# Reading a nanobody's interface with HPr

A glutamine on a helix sits at the centre of this site, met by all three binding loops (CDRs) of a nanobody. It belongs to the target, an HPr-family phosphocarrier from Cardiobacteriaceae.

Target: MQEKNLTLNNPSGLHARPAKDFVQLAKGFEANVTIVKDGNEYNGKSLMKLLQAGLSKGDQLVLKTDGADEADALEKLADYITNLAE

Starting nanobody: EVQVVESGGGLVQPGGSLRLSCAASGFSLAEGGYAIGWYRQAPGNQHERVAIITAYGHTAYPDSVKGRFTISRDNAKNTGYLQMNSLKSEDTAVYYCATLHVSLDDNDEEYWGQGTQVTVSS

Structure prediction before any mutation:
């Protein structure tokens, strides 16, 4: 299992469209993907669960990946989050 | 009838280029919010995802093909593309196009093509 602390700096956070893209990216990895916000865990491969987190600009989160490809999943998903422009 | 069909495979020399196409029919890639992924499988190996373009345009590549492969989509033609440059013998595989829709009810949909052979050999 690997994890990384991230801060959402883009204006829209991880809402509707960015969330859909994130889940689509995440589902291609074998590893489990978990988003942690304020001690609550959200399944990063479920659009419904991810939207329940209400991830907005300025929020801090922990990205967790656990599985055979956990390192690649963490790198690609963290890169997606840090490079969100809008 | 829902179909995803790959084309553009073939035999090419090392250093060469190929462009693969992924034509979807029976559903709309844009209206349905589908991601397009390209996967490859050499005999005896598991599928490896070599490119993805998400519903709203994010692309990602593994290090093994980064800088050599470029995924794109043309929603008006309901088609995805994989441009493969600087091909190496280790790129030899059957290449599959897959489309993925994620939904709020967790009833996600995947459609896969039958594959197109790419052979890189001198």
């Amino acid at each position: 299992m690997q994890e990384k602390n991230l801060t959402l700096n883009n204006p829209s956070g991880l809402h509707a469209r960015p969330a859909k893209d994130f889940v689509q990216l995440a589902k291609g990895f074998e590893a489990n993907v978990t988003i942690v916000k304020d001690g609550n865990e959200y399944n990063g491969k479920s659009l419904m669960k991810l939207l329940q987190a209400g991830l907005s600009k300025g929020d801090q989160l922990v990205l967790k990946t656990d599985g055979a490809d956990e390192a690649d999943a963490l790198e690609k998903l963290a890169d997606y989050i840090t490079n969100l422009a809008e | 009838e829902v179909q995803v069909v790959e084309s553009g495979g073939g035999l090419v020399q090392p250093g060469g280029s190929l462009r693969l196409s992924c034509a979807a029919s029976g559903f709309s890639l844009a209206e349905g919010g589908y991601a397009i992924g390209w996967y490859r499988q050499a005999p005896g190996n598991q599928h490896e995802r070599v490119a993805i373009i998400t519903a709203y345009g994010h692309t990602a590549y593994p290090d093994s093909v980064k800088g050599r492969f470029t995924i794109s989509r043309d929603n008006a033609k309901n088609t995805g593309y994989l441009q493969m440059n600087s091909l190496k013998s280790e790129d030899t595989a059957v290449y599959y196009c897959a489309t993925l829709h994620v939904s709020l009810d967790d009833n996600d949909e995947e459609y896969w093509g039958q594959g197109t052979q790419v052979t890189v050999s001198s």

Structures and outcomes alike come from computational prediction, not laboratory measurement. Numbering is sequential along each chain, without an antibody scheme. Each trial makes replacements in the template, the best nanobody so far, and is judged against it.

## Around the central glutamine

Problem 1: What does tyrosine in place of Ala35, in CDR1, do?

Solution: It is predicted to weaken binding greatly. Alanine rests against target Gln24, and the variant has no reliable pose, suggesting too little room for a ring.

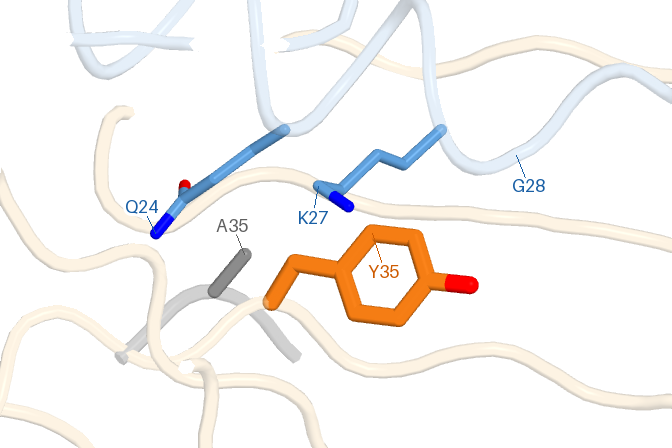
Tyrosine in place of Ala35 near target Gln24, Lys27 and Gly28, with the old side chain gray, the new orange and target residues blue. The close-ups each come from a single predicted structure, whose polar contacts are dashed; the text goes by what most predictions agree on, which may be fewer bonds.

Problem 2: What about glutamine in place of Tyr34, histidine in place of Thr54 and aspartate in place of Leu100, one per loop?

Solution: Predicted affinity falls steeply. Tyr34 only grazes the target, but Thr54 hydrogen-bonds to its Asp21 and Leu100 lies against its Gln24 and Lys27. No convincing complex forms, and no single replacement can be blamed.

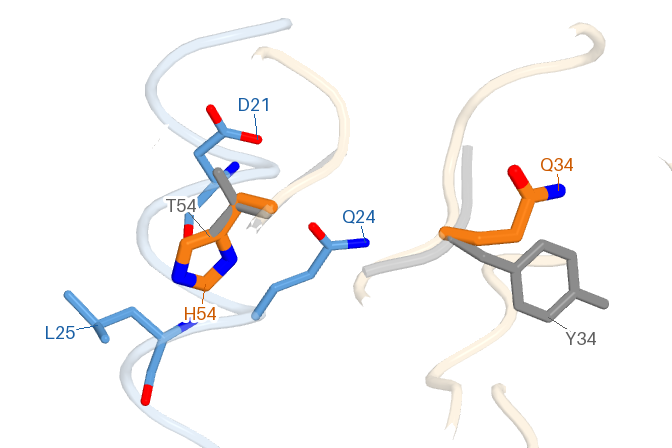
Histidine in place of Thr54 and glutamine in place of Tyr34, overlaid on the template's pose near target Asp21, Gln24 and Leu25.

Problem 3: How does arginine in place of Ala35 fare?

Solution: The predicted loss is large, and the pose uncertain. Both a flexible chain and a rigid ring fare badly beside target Gln24, so size is the likely obstacle.

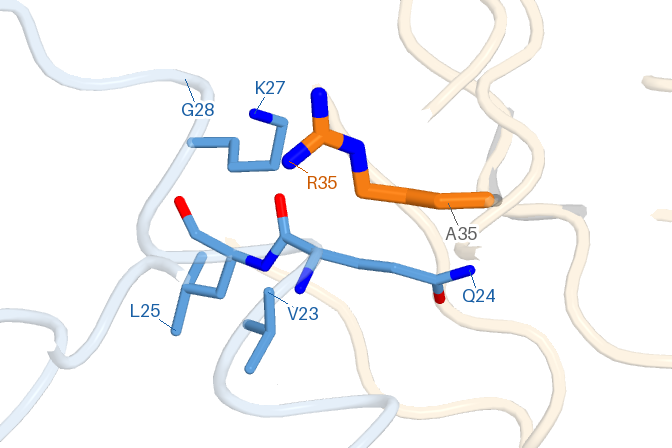
Arginine in place of Ala35, overlaid on the template's pose near target Gln24 and Lys27.

Problem 4: What follows from glutamine in place of Val102, in CDR3?

Solution: The variant is predicted to bind far more weakly. Valine nestles among target Lys20, Val23, Gln24 and Lys27, whereas glutamine yields no dependable pose. A longer, polar group probably suits their carbon surfaces poorly.

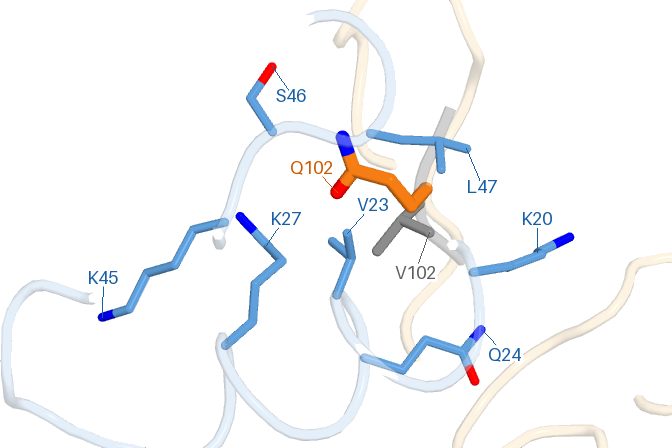
Glutamine in place of Val102 near target Lys20, Val23, Gln24 and Lys27.

Problem 5: How about glutamate in place of Gly32, arginine in place of Ala55 and tyrosine in place of Asp106?

Solution: The predicted effect is strongly negative. In the template, Gly32 skims target Lys20, Ala55's backbone hydrogen-bonds to target Asp21 and Gln24, and Asp106 bonds to target Ser46. Added bulk may disrupt this fit, but the variant cannot be placed reliably.

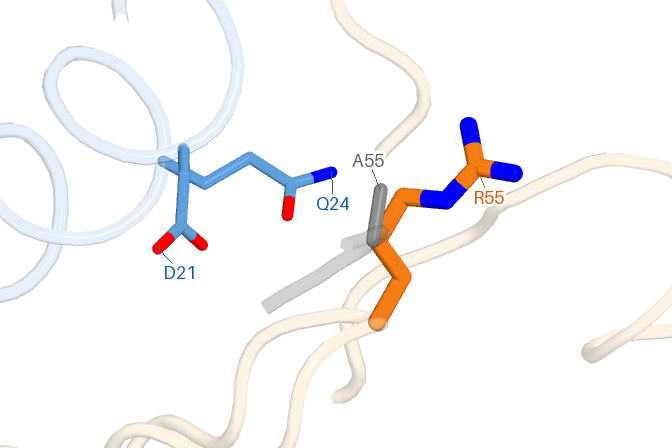
Arginine in place of Ala55 near target Asp21 and Gln24.

Problem 6: What does tyrosine in place of Leu100 change?

Solution: Predicted affinity falls. Tyrosine still meets target Lys27 but loses leucine's packing and backbone hydrogen bond with Gln24. Binder Ala55 and Tyr56 lose backbone bonds to target Asp21 while binder His58 gains a bond there, suggesting that the ring shifts the interface.

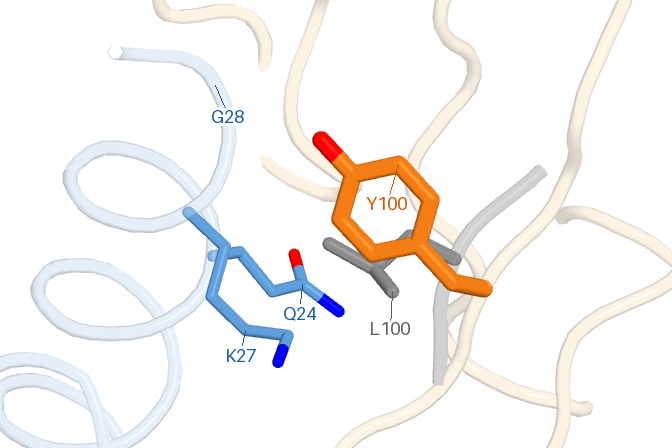
Tyrosine in place of Leu100 near target Gln24, Lys27 and Gly28.

Problem 7: What comes of serine in place of Ala55, glutamine in place of Tyr56 and methionine in place of Asp106?

Solution: A large predicted loss follows, without a trustworthy pose. Possible causes include removing Tyr56's ring from target Arg17, Lys20 and Asp21, and losing Asp106's bond to target Ser46. The starting design remains the template.

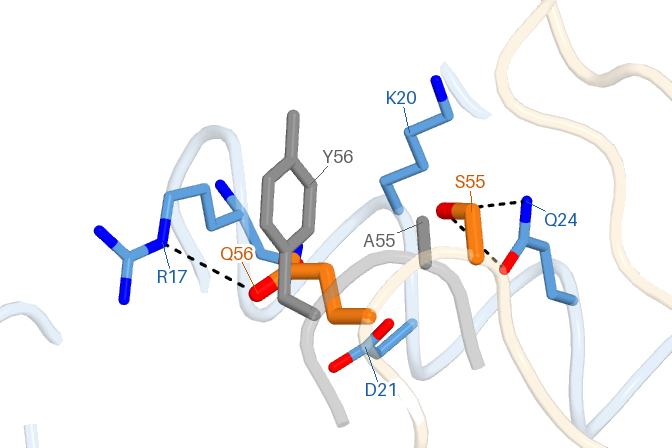
Glutamine in place of Tyr56 and serine in place of Ala55 near target Arg17, Lys20 and Asp21.

## CDR2 and the surface around target Leu25

Problem 8: How does leucine in place of Ala60 fare?

Solution: It is predicted to bind more tightly and joins the template. Alanine hardly reaches target Leu25, whereas leucine settles against Leu25, Phe29 and Lys76, plausibly burying more nonpolar surface. Binder Asp63 also gains a salt bridge to target Lys76.

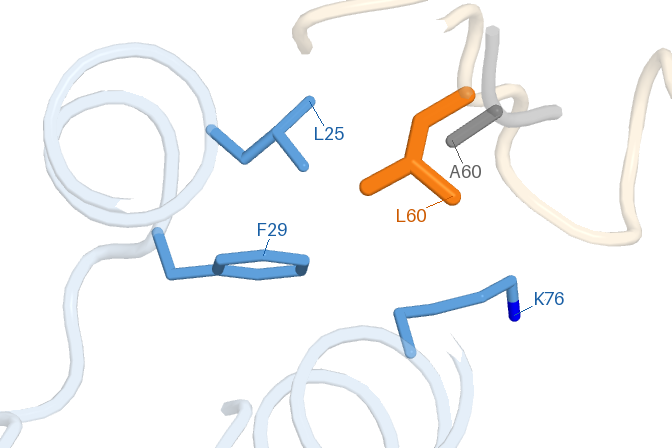
Leucine in place of Ala60 near target Leu25, Phe29 and Lys76.

Problem 9: What about tyrosine in place of both His58 and CDR3's Ser103?

Solution: Predicted affinity rises, and both are kept. Like histidine, Tyr58 lies against target Leu25 and Tyr80. Position 103 still brushes target Leu47 but no longer Met48. These similar contacts neither explain the gain nor assign credit.

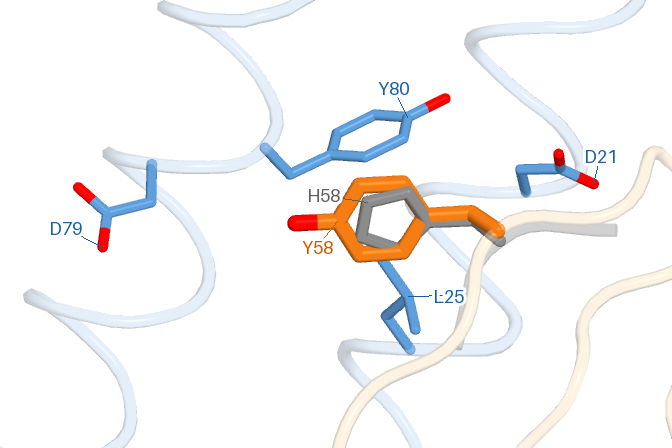
Tyrosine in place of His58 near target Leu25 and Tyr80.

## CDR3 and the rim near target Leu47

Problem 10: What happens with methionine in place of His101, serine in place of Asp105 and isoleucine in place of Glu109?

Solution: Predicted binding is about unchanged, so the template stays. Position 101 only grazes target Gln24 before and after, and the other two make no lasting contact, which may explain the tolerance.

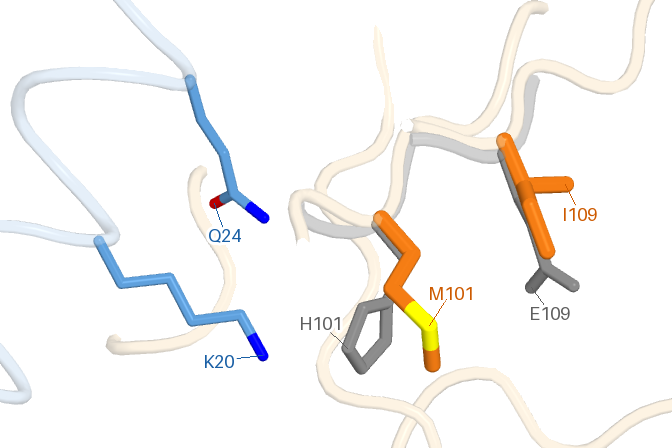
Methionine in place of His101 and isoleucine in place of Glu109, with target Lys20 and Gln24.

Problem 11: And valine in place of Leu104 with glycine in place of Asp106?

Solution: The predicted effect is roughly neutral, and neither is kept. Valine retains target Leu47 and adds Met48, while glycine gives up the hydrogen bond to target Ser46. The changes may offset each other, or both be minor.

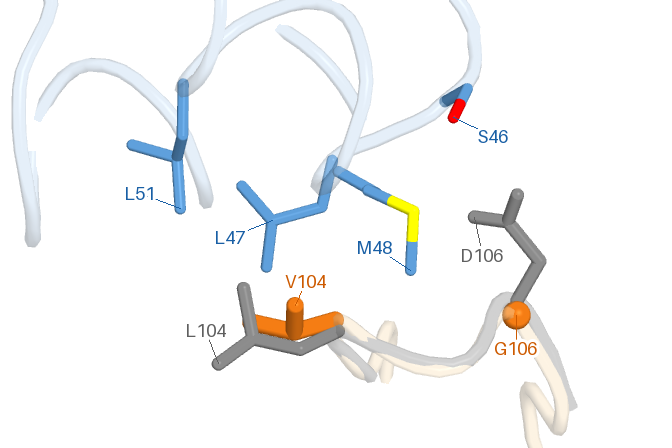
Valine in place of Leu104 and glycine in place of Asp106 near target Ser46, Leu47 and Met48.

Problem 12: What of methionine in place of His101, serine in place of Tyr103 and isoleucine in place of Glu109?

Solution: This is a predicted gain, and all three enter the template. The restored Ser103 brushes target Met48 again, Met101 skims target Gln24, and Ile109 has no steady partner. Such faint contacts leave the gain unexplained. Trial 10 shares two replacements, hinting that the accompanying one matters.

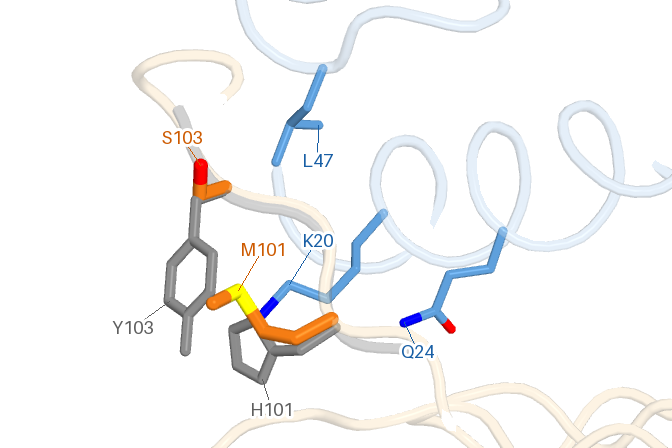
Methionine in place of His101 and serine in place of Tyr103 near target Lys20, Gln24 and Leu47.

## Across the helical face

Problem 13: What follows from glutamine in place of Leu60, asparagine in place of Asp106 and tryptophan in place of Asp108?

Solution: Predicted affinity falls sharply. Gln60 hydrogen-bonds to target Lys76's backbone but leaves Phe29, and Asn106 touches target Ser46 without bonding. Trp108 lies against target Gln24 and Lys27 but cannot keep aspartate's salt bridge. Binder Asp63's bridge and Arg49's contacts also vanish, so several losses probably add up.

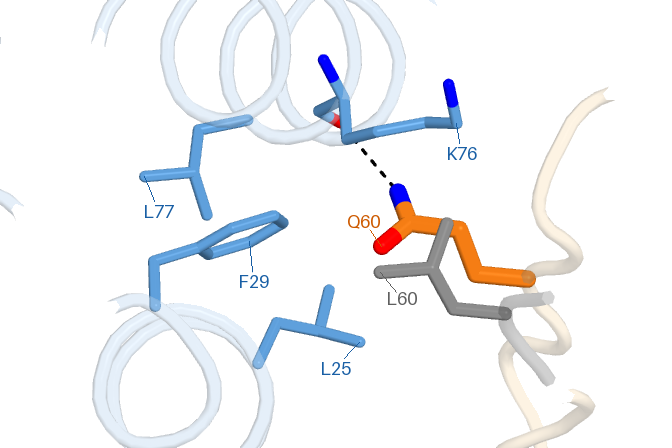
Glutamine in place of Leu60 near target Leu25, Phe29 and Lys76.

Problem 14: How about phenylalanine in place of Tyr58, isoleucine in place of Val102 and histidine in place of Ser103?

Solution: Together they are predicted to weaken binding. Phe58 keeps tyrosine's partners, Ile102 trades target Lys20 for Lys27, and His103 stays peripheral. Binder Asp106 loses target Met48, perhaps reflecting a shifted CDR3, but no cause is isolated.

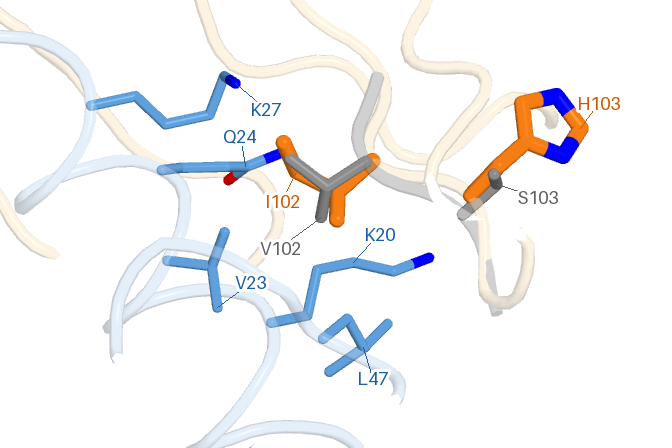
Isoleucine in place of Val102 and histidine in place of Ser103 near target Val23, Gln24 and Leu47.

Problem 15: What comes of valine in place of Thr54, threonine in place of Tyr58 and leucine in place of Val102?

Solution: The predicted loss is large. Val54 lacks a hydroxyl to bond with target Asp21, binder Ala55 loses its bond there too, and Thr58 no longer reaches target Leu25. Leu102 adds target Lys27 while binder Asp108 loses packing against it, possibly through crowding.

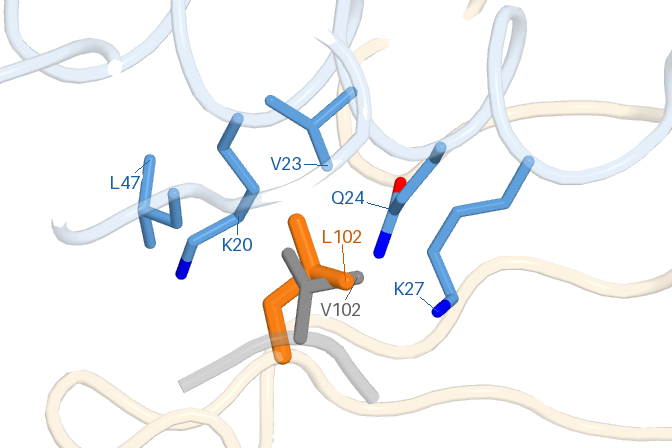
Leucine in place of Val102 near target Lys20, Val23 and Lys27.

Problem 16: What about aspartate in place of Tyr58, again with leucine in place of Val102?

Solution: The variant is predicted to bind much more weakly. Asp58 leaves target Leu25 and brings negative charge near target Asp21, which again loses its bond to binder Ala55. Repulsion is plausible, though Leu102, with the same contacts as in trial 15, may contribute.

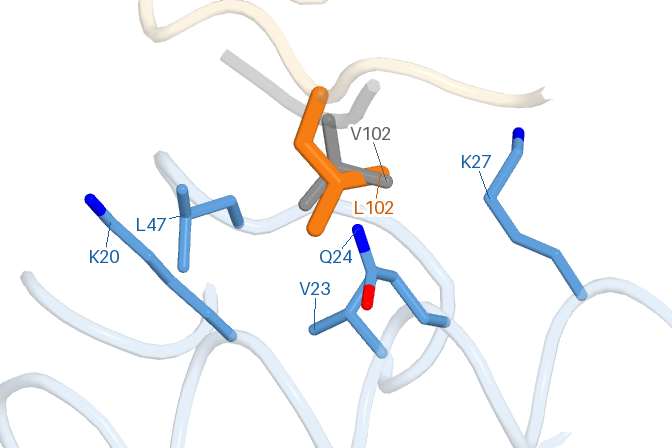
Leucine in place of Val102 near target Val23, Gln24 and Leu47.

Problem 17: What happens with valine in place of Ile52, serine in place of Tyr61 and isoleucine in place of Met101?

Solution: The predicted effect is negative. The shorter Val52 scarcely reaches target Leu25, which isoleucine presses against. This seems the likeliest cause, since the other two positions remain marginal, but it is not isolated.

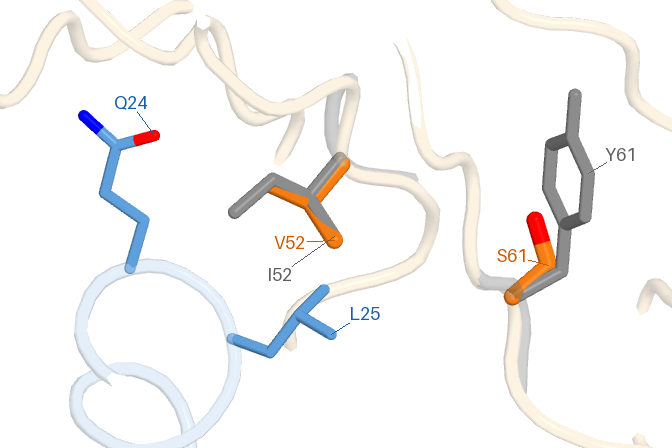
Valine in place of Ile52 and serine in place of Tyr61, with target Gln24 and Leu25.

## The whole interface

The best design comes from trial 12 and differs from the start by Tyr58, Leu60, Met101 and Ile109. It is predicted to bind far more tightly than the start, with a confidently modelled interface.

Final nanobody: EVQVVESGGGLVQPGGSLRLSCAASGFSLAEGGYAIGWYRQAPGNQHERVAIITAYGYTLYPDSVKGRFTISRDNAKNTGYLQMNSLKSEDTAVYYCATLMVSLDDNDIEYWGQGTQVTVSS

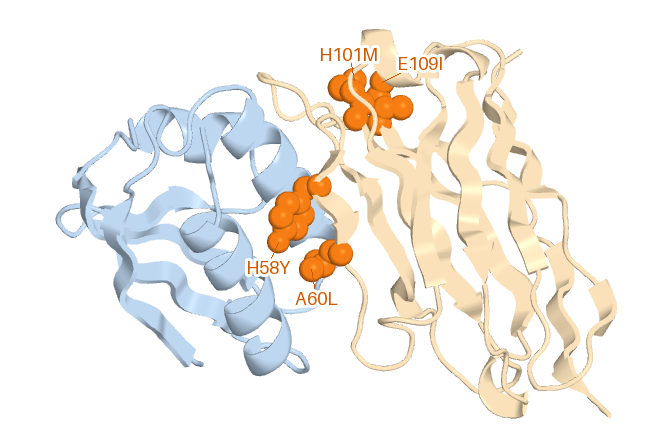
The final complex, with the target pale blue, the binder pale orange and changed side chains as orange spheres.

Around target Gln24, the predictions favor a close fit: small Ala35, aliphatic Leu100 and compact Val102, with backbone hydrogen bonds from binder positions 33, 55 and 100. Around target Leu25 they favor nonpolar coverage, most clearly from Leu60 and, judging from combined replacements, from Ile52 and an aromatic Tyr58.

The favored design also keeps Thr54's hydroxyl and Tyr56's ring by target Asp21, and pairs binder Asp63 and Asp108 with target Lys76 and Lys27, respectively. Binder positions 104 to 106 appear more tolerant. The predictions argue against bulk at 35, tyrosine at 100 and glutamine at 102 and, less certainly, against larger aliphatic side chains at 102 or short or acidic ones at 58.